Nanobody mutations at a strand and helix surface of a DUF4140 protein

The surface this nanobody covered combined a short beta strand, the loop leading into it, and a neighbouring helical face with both acidic and hydrophobic side chains. It belongs to a DUF4140 domain-containing protein from Actinomycetes. Binding was never measured, and every structure and effect described here came from a structure prediction model.

Target: MNARRHRPALGIVELAVDPSDVDRETYPVRMRLTRPLTPYEVDGLAVSEPGLRSEGDAIVLPHARLDDVAREVDQWTARLERVQARAHELEGETWMADERRLAEQGRHGSHLRSQQVDDRGLH

Starting nanobody: QVQLQESGGGLVQPGGSLRLSCAASGFTSSSFGSSWVRQAPGEGREWVSFINDDGSTTYYADSVKGRFTIARDNVKNTLYLLMDSLKSDDTAVYYCAKYVRVSSTKIRIYWGQGTQVTVSS

A model of the two together, with the target as the first chain:
Amino acid sequence: MNARRHRPALGIVELAVDPSDVDRETYPVRMRLTRPLTPYEVDGLAVSEPGLRSEGDAIVLPHARLDDVAREVDQWTARLERVQARAHELEGETWMADERRLAEQGRHGSHLRSQQVDDRGLH
Amino acid sequence: QVQLQESGGGLVQPGGSLRLSCAASGFTSSSFGSSWVRQAPGEGREWVSFINDDGSTTYYADSVKGRFTIARDNVKNTLYLLMDSLKSDDTAVYYCAKYVRVSSTKIRIYWGQGTQVTVSS
């Protein structure tokens, strides 16, 4: 057991297209994930891939073709892995910044002081 | 039942070499392609390499280019990853994946259980 909270790795398990869309030139391609994205991961993905949407346990490429996405699925997997790694790093930085602020209480305002991390607020 | 089983991992010194294998069984559908993906401790999965169904096209992540080679043996139904010039940064669990077209609208990705590679002096 990890003493620290540890999330399963992001991956792509299935690519799917709505059968009613298949006769269009391009269509949404749904990439089903190993798990839903965390809020930090949603934010990171939106920065790197602004045209994507999260839908439950999937992300959607709105104007694509199934076989094109399949040829790029490893690149998408690598992007998701980088998003996960960056999100994990930012979550740790936020925790450490909050810890320093609490320890330094009142003496010195931090540029990032406006955010208060609360365990109930979660990801 | 569809199954992928990795093997060949182990402990190796920096600069060493390993060959990973991924034996596939239970697949009756045409494959779209296969890949190797790795996961270092505390990190997300990182794509390593891809090979298409007939072996004519291969791709590599920049971090492994020139050091790793993906290959397949269609007689043995086995995917390989030949790893040379290993570095400590290559320490990870290595997974194989197989991409199978299950219909005109769906491609399914199958994963193995992983094999541990540890590069340590």
């Amino acid at each position: 057991m990890n003493a620290r909270r540890h999330r399963p790795a992001l991956g792509i398990v299935e690519l799917a297209v709505d059968p009613s869309d298949v006769d269009r030139e391009t269509y949404p391609v749904r990439m089903r994930l190993t798990r839903p994205l965390t809020p930090y991961e949603v934010d990171g993905l939106a920065v790197s891939e602004p045209g994507l949407r999260s839908e439950g346990d999937a992300i959607v490429l709105p104007h694509a073709r199934l076989d094109d996405v399949a040829r790029e699925v490893d690149q998408w997997t690598a992007r998701l892995e980088r998003v996960q790694a960056r999100a994990h790093e930012l979550e740790g930085e936020t925790w450490m910044a909050d810890e320093r602020r609490l320890a330094e209480q009142g003496r010195h305002g931090s540029h990032l002081r406006s955010q208060q991390v609360d365990d109930r607020g979660l990801h | 039942q569809v199954q992928l089983q990795e093997s060949g991992g182990g402990l190796v010194q920096p600069g060493g070499s390993l060959r990973l294998s991924c034996a596939a069984s239970g697949f009756t559908s045409s494959s779209f392609g296969s890949s190797w993906v790795r996961q270092a401790p505390g990190e997300g999965r990182e794509w390593v390499s891809f090979i298409n169904d007939d072996g004519s096209t291969t791709y590599y992540a920049d971090s492994v280019k020139g050091r790793f080679t993906i290959a397949r043996d269609n007689v043995k139904n086995t995917l390989y990853l030949l790893m040379d010039s290993l570095k400590s940064d290559d320490t990870a669990v290595y997974y194989c994946a197989k991409y199978v077209r299950v219909s005109s609208t769906k491609i399914r990705i199958y994963w193995g259980q992983g094999t541990q590679v540890t590069v340590s002096s």

Numbering is sequential along each chain, with no antibody scheme. Initially, CDR3 ran alongside the strand, where nanobody T105, I107 and I109 made backbone hydrogen bonds to target V17, L15 and V13. Each variant was built on the current lead and compared with it. Mutated residues always belong to the nanobody, and their contact partners to the target.

The first variant was R101E+S104T in CDR3. R101 had formed a salt bridge with D67, while S104 grazed L66. The pair was predicted to destabilize the complex and was dropped. E101 found no steady partner, and T104 remained marginal. The likeliest cause was trading a salt bridge for a negative charge near an aspartate.

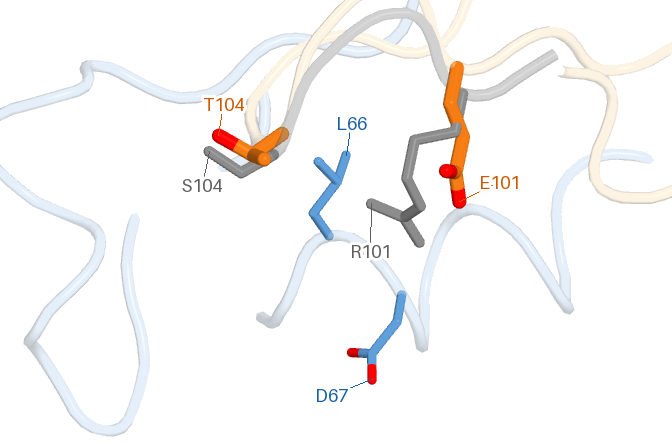
R101E+S104T beside target L66 and D67, with old side chains in gray, new ones in orange and target residues in blue. Only one of the repeated predictions is pictured each time, with dashes for its possible hydrogen bonds; some don't hold up in repeat predictions, and the text doesn't count them.

Next came I107L+I109M. Besides their backbone bonds, I107 had rested against L15 and L66, and I109 against I12, V13 and E14. Predicted stability was essentially unchanged, so the starting design stayed. All those contacts survived, and M109 also reached L15. Both sites seemed to tolerate similarly sized hydrophobic side chains.

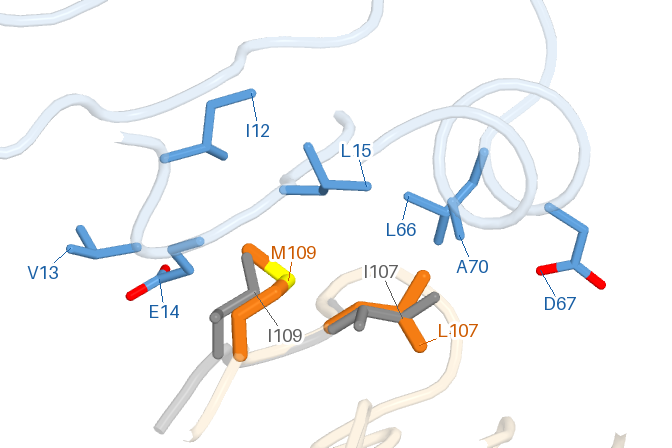
I107L+I109M with target I12 to L15, L66, D67 and A70.

F32Y+I109L changed position 109 along with CDR1 F32, which had leaned on A70 and R71 in the helix. This was a predicted gain and became the current lead. In a shifted pose, Y32 kept A70 and hydrogen bonded to D67, while L109 touched only V13. Nanobody W47, F50 and Y59 picked up contacts, though S35 lost its bond to target D74. The added hydroxyl plausibly helped, but neither mutation was tested alone.

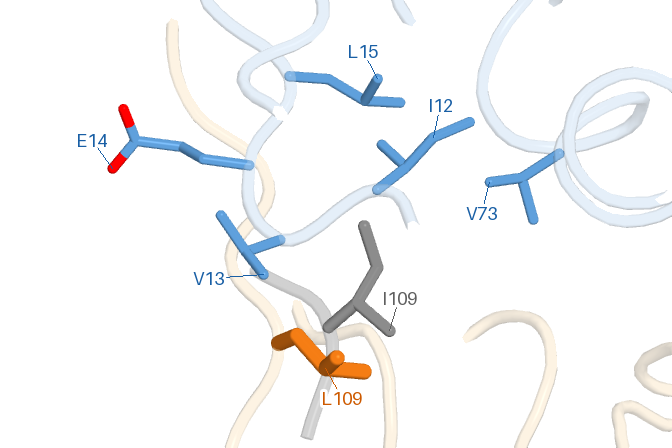
I109L with target I12 to L15 and V73.

In S30G+Y99W, CDR1 S30 had lacked a steady partner, whereas CDR3 Y99 had touched I12 and V73 and hydrogen bonded to the I12 backbone. The variant was predicted to stabilize the complex, and both mutations were carried forward. G30 made no lasting contact, but W99 spread across I12 to L15 as well as V73, and the pose moved. The larger ring may have better filled the space between strand and helix, although glycine could have contributed through loop shape.

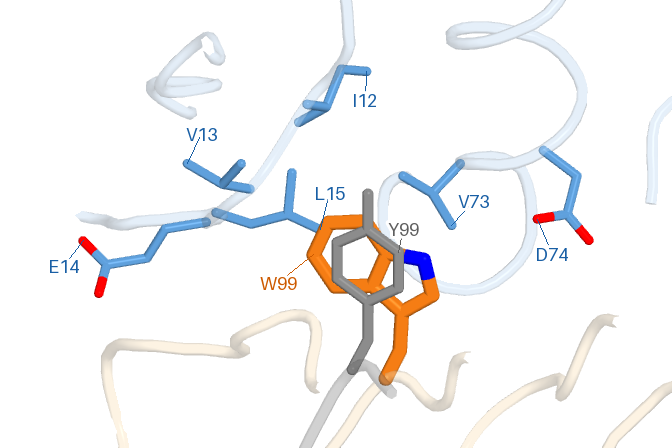
Y99W among target I12 to L15, V73 and D74.

W99E+K106R replaced that tryptophan and CDR3 K106, which had lain against A16. A large predicted loss followed. E99 retained only V73 and sat close to the like charge of D74, while R106 added a salt bridge to E14. Lost hydrophobic coverage and repulsion probably outweighed the new ion pair.

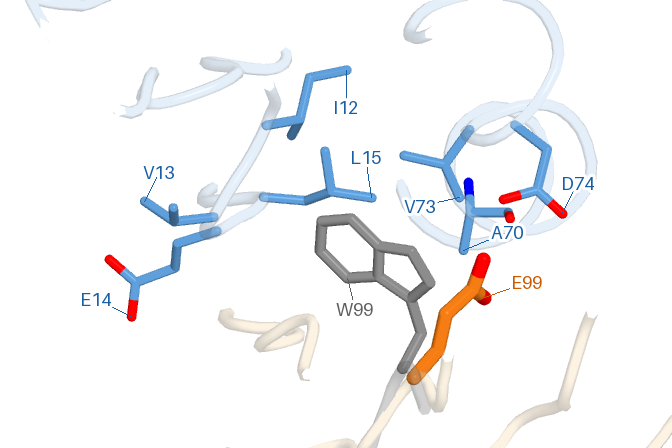
W99E with target I12 to L15, A70, V73 and D74.

F50P+R101Y altered CDR2 F50, which had contacted D74, and the arginine paired with D67. It was predicted to destabilize the complex severely. P50 still touched D74 and Y101 hydrogen bonded to D67, but the salt bridge was gone, as was the bond from nanobody Y32 to D67. Losing the charge may have mattered, and proline may have distorted the nanobody strand carrying it.

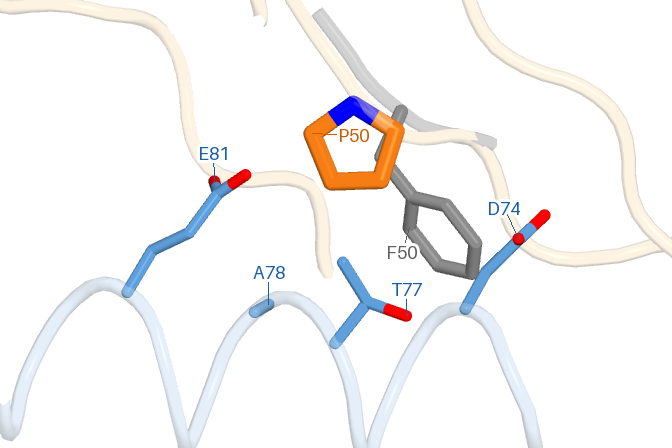
F50P near target D74, T77, A78 and E81, with the old binder laid onto the new pose.

W99M+T105I combined another replacement of the bridging tryptophan with one at T105, which had sat against V17 and P19. The predicted loss was large. I105 reproduced the threonine's contacts, backbone bond included, whereas M99 reached only I12 and V73. That pointed toward position 99, where a flexible chain was probably a poor substitute for a broad ring.

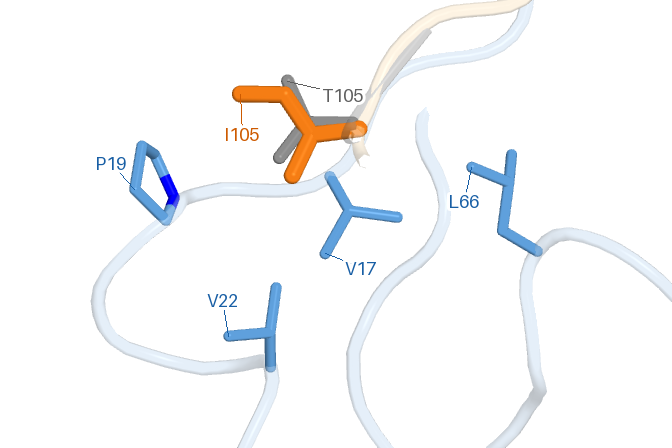
T105I with target V17, P19, V22 and L66.

Before Y59I+I107N, CDR2 Y59 had only brushed H123, and I107 had nestled against L15 and L66. Predicted stability fell sharply. I59 had no steady contact, and N107 held on to L15 but lost L66. Since leucine had been tolerated here, a polar amide in a hydrophobic patch was a reasonable suspect, though Y59I could have shared the blame.

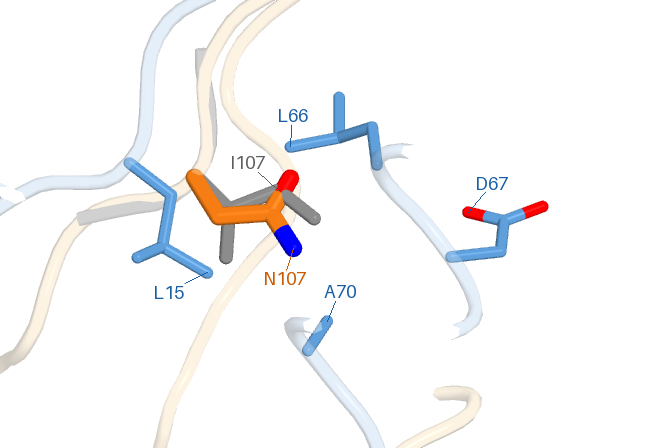
I107N with target L15, L66, D67 and A70.

S35Q+W99I+K106R changed CDR1 S35, by then without a steady partner, together with W99 between strand and helix and K106 beside A16. This combination was predicted to destabilize the complex greatly. Q35 gained nothing, I99 scarcely reached V73, and R106 again paired with E14. The extra salt bridge apparently could not make up for the missing ring.

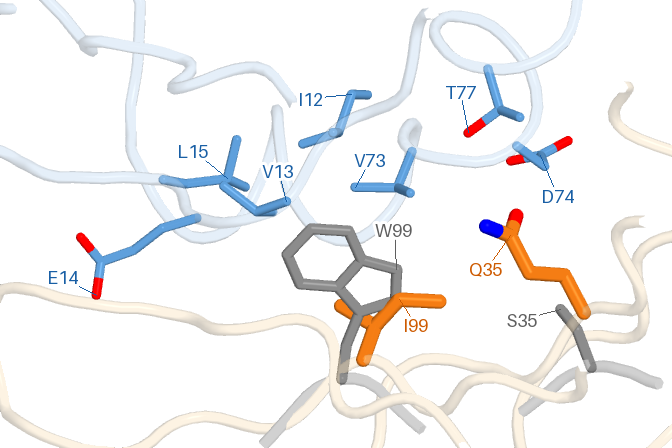
S35Q+W99I with target I12 to L15, V73, D74 and T77.

R108Q+L109Y involved CDR3 R108, which had formed a salt bridge with E14 while lying near the target's positively charged R32, and L109 on V13. The result was a large predicted loss. Q108 hydrogen bonded to E14, and Y109 kept the V13 contacts in an altered pose. The salt bridge may have been worth more than relief from repulsion, or tyrosine may have been too bulky.

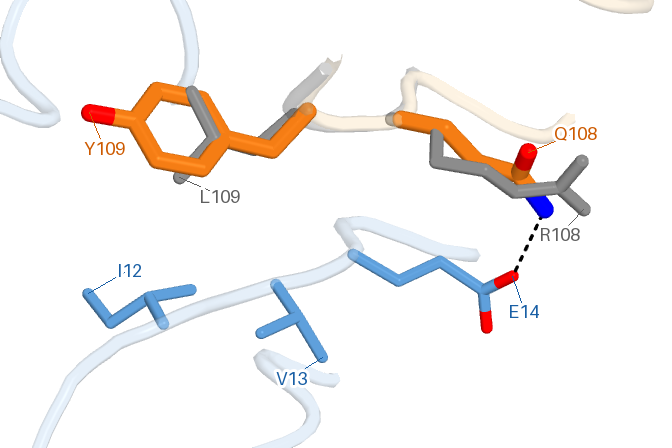
R108Q+L109Y along target I12, V13 and E14.

S35A+I51V+L109I changed S35 and CDR2 I51, neither in steady contact, and returned the residue on V13 to isoleucine. It was predicted to stabilize the complex and became the current lead. Local contacts did not explain why: A35 had none, V51 skimmed D74, and I109 matched leucine. The pose shifted, however, letting framework R45 and W47 hydrogen bond to the backbone of target A9 and L10. This hold on the loop may have supplied the gain, even as nanobody W99 gave up its packing against I12, V13 and E14.

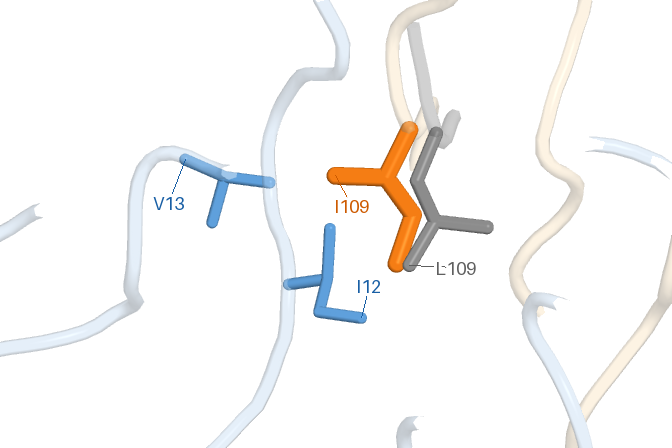
L109I beside target I12 and V13.

Y32N+F50R replaced aromatics facing the helix. Y32 had bonded to D67 and touched A70 and R71, while F50 had covered D74, T77 and A78. A steep predicted loss resulted. N32 lost steady contact, R50 formed a salt bridge with D74 and bonded to the R71 backbone, and the framework bonds to the target loop disappeared. Aromatic coverage seemed to suit this helix better than added charge pairing.

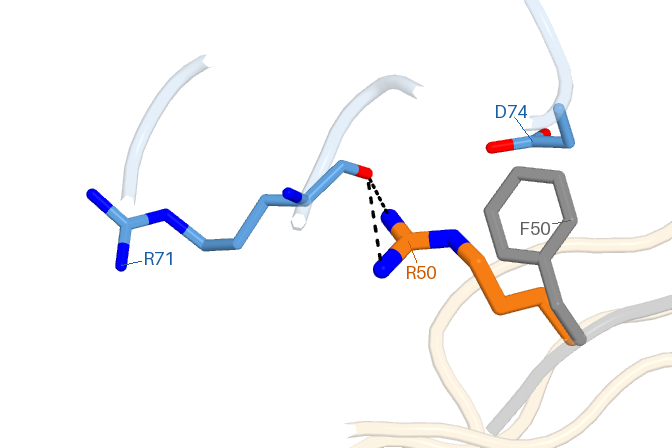
F50R near target R71 and D74, with the old binder laid onto the new pose.

In G33D+R101H, CDR1 G33 had lightly touched V73, and R101 had still been paired with D67. The variant was predicted to destabilize the complex markedly. D33 had no steady partner, H101 hardly reached D67, and nanobody Y32 lost its helix contacts. Histidine, shorter and mostly neutral, probably could not stand in for arginine, and aspartate may have disturbed CDR1.

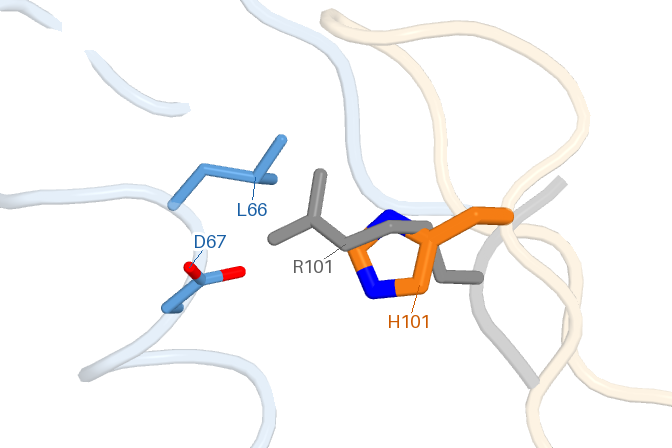
R101H beside target L66 and D67.

N52W+R108Q changed CDR2 N52, which had rested on D74, and the arginine paired with E14. The predicted loss was again large. W52 lay against R71 instead, and Q108 touched E14 and bonded to the V13 backbone. Nanobody K106 took over the E14 salt bridge, but the framework bonds to the loop were lost. Added bulk or the missing charge could have displaced the binder.

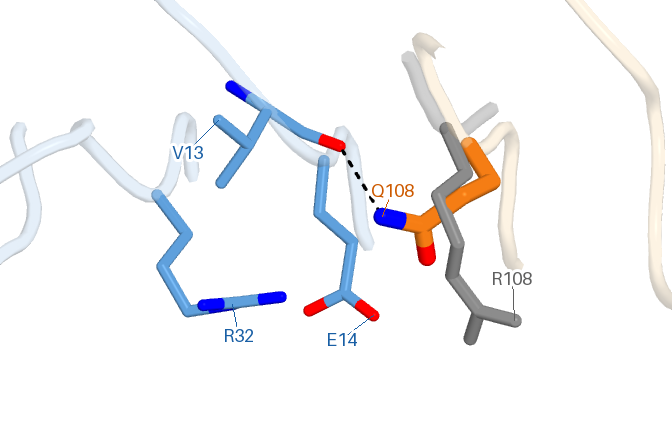
R108Q with target V13, E14 and R32.

N52G+T57R+W99Y altered N52 and T57 in CDR2, which had respectively touched and hydrogen bonded to D74, and W99, which had contacted V73 and bonded to the I12 backbone. It was predicted to destabilize the complex substantially. G52 lost contact, R57 sat near the like charge of R71, and Y99 kept only V73. Repulsion and the lost hydrogen bonds were both plausible causes.

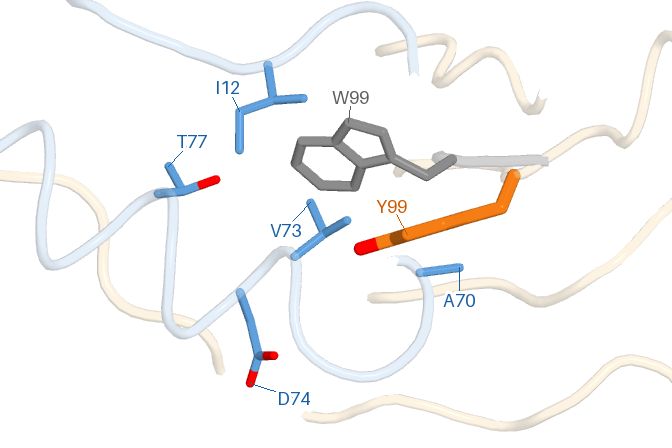
W99Y with target I12, A70, V73, D74 and T77.

The best design overall was therefore the lead produced by S35A+I51V+L109I. With position 109 back at isoleucine, it differed from the start by S30G+F32Y+S35A+I51V+Y99W, a large predicted gain with a confidently modelled interface.

Final nanobody: QVQLQESGGGLVQPGGSLRLSCAASGFTSGSYGSAWVRQAPGEGREWVSFVNDDGSTTYYADSVKGRFTIARDNVKNTLYLLMDSLKSDDTAVYYCAKWVRVSSTKIRIYWGQGTQVTVSS

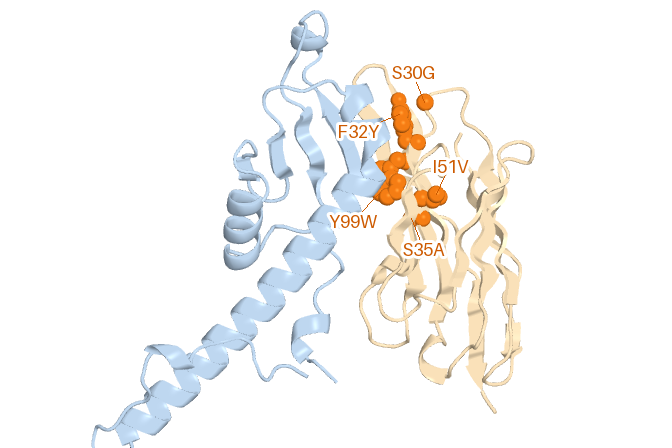
The final complex, with the target in pale blue, the nanobody in pale orange and side chains that differ from the start as orange spheres.

Along the target strand, the predictions favored CDR3 backbone pairing through positions 105, 107 and 109, with aliphatic side chains at 107 and 109. They favored tryptophan at 99 between target I12 and V73, and arginines at 101 and 108 facing target D67 and E14. On the helix, the preferred set was nanobody Y32 and F50 for aromatic coverage, with small polar N52 and T57 around target D74, while framework R45 and W47 held the loop.

Because mutations came in groups, the warnings about single positions remain inferences. The predictions disfavored acidic side chains near target D67 or D74, a positive charge at nanobody 57 beside target R71, a polar residue at 107, proline or arginine at 50, and anything smaller than tryptophan at 99. New salt bridges did not rescue any variant that had given up an aromatic contact.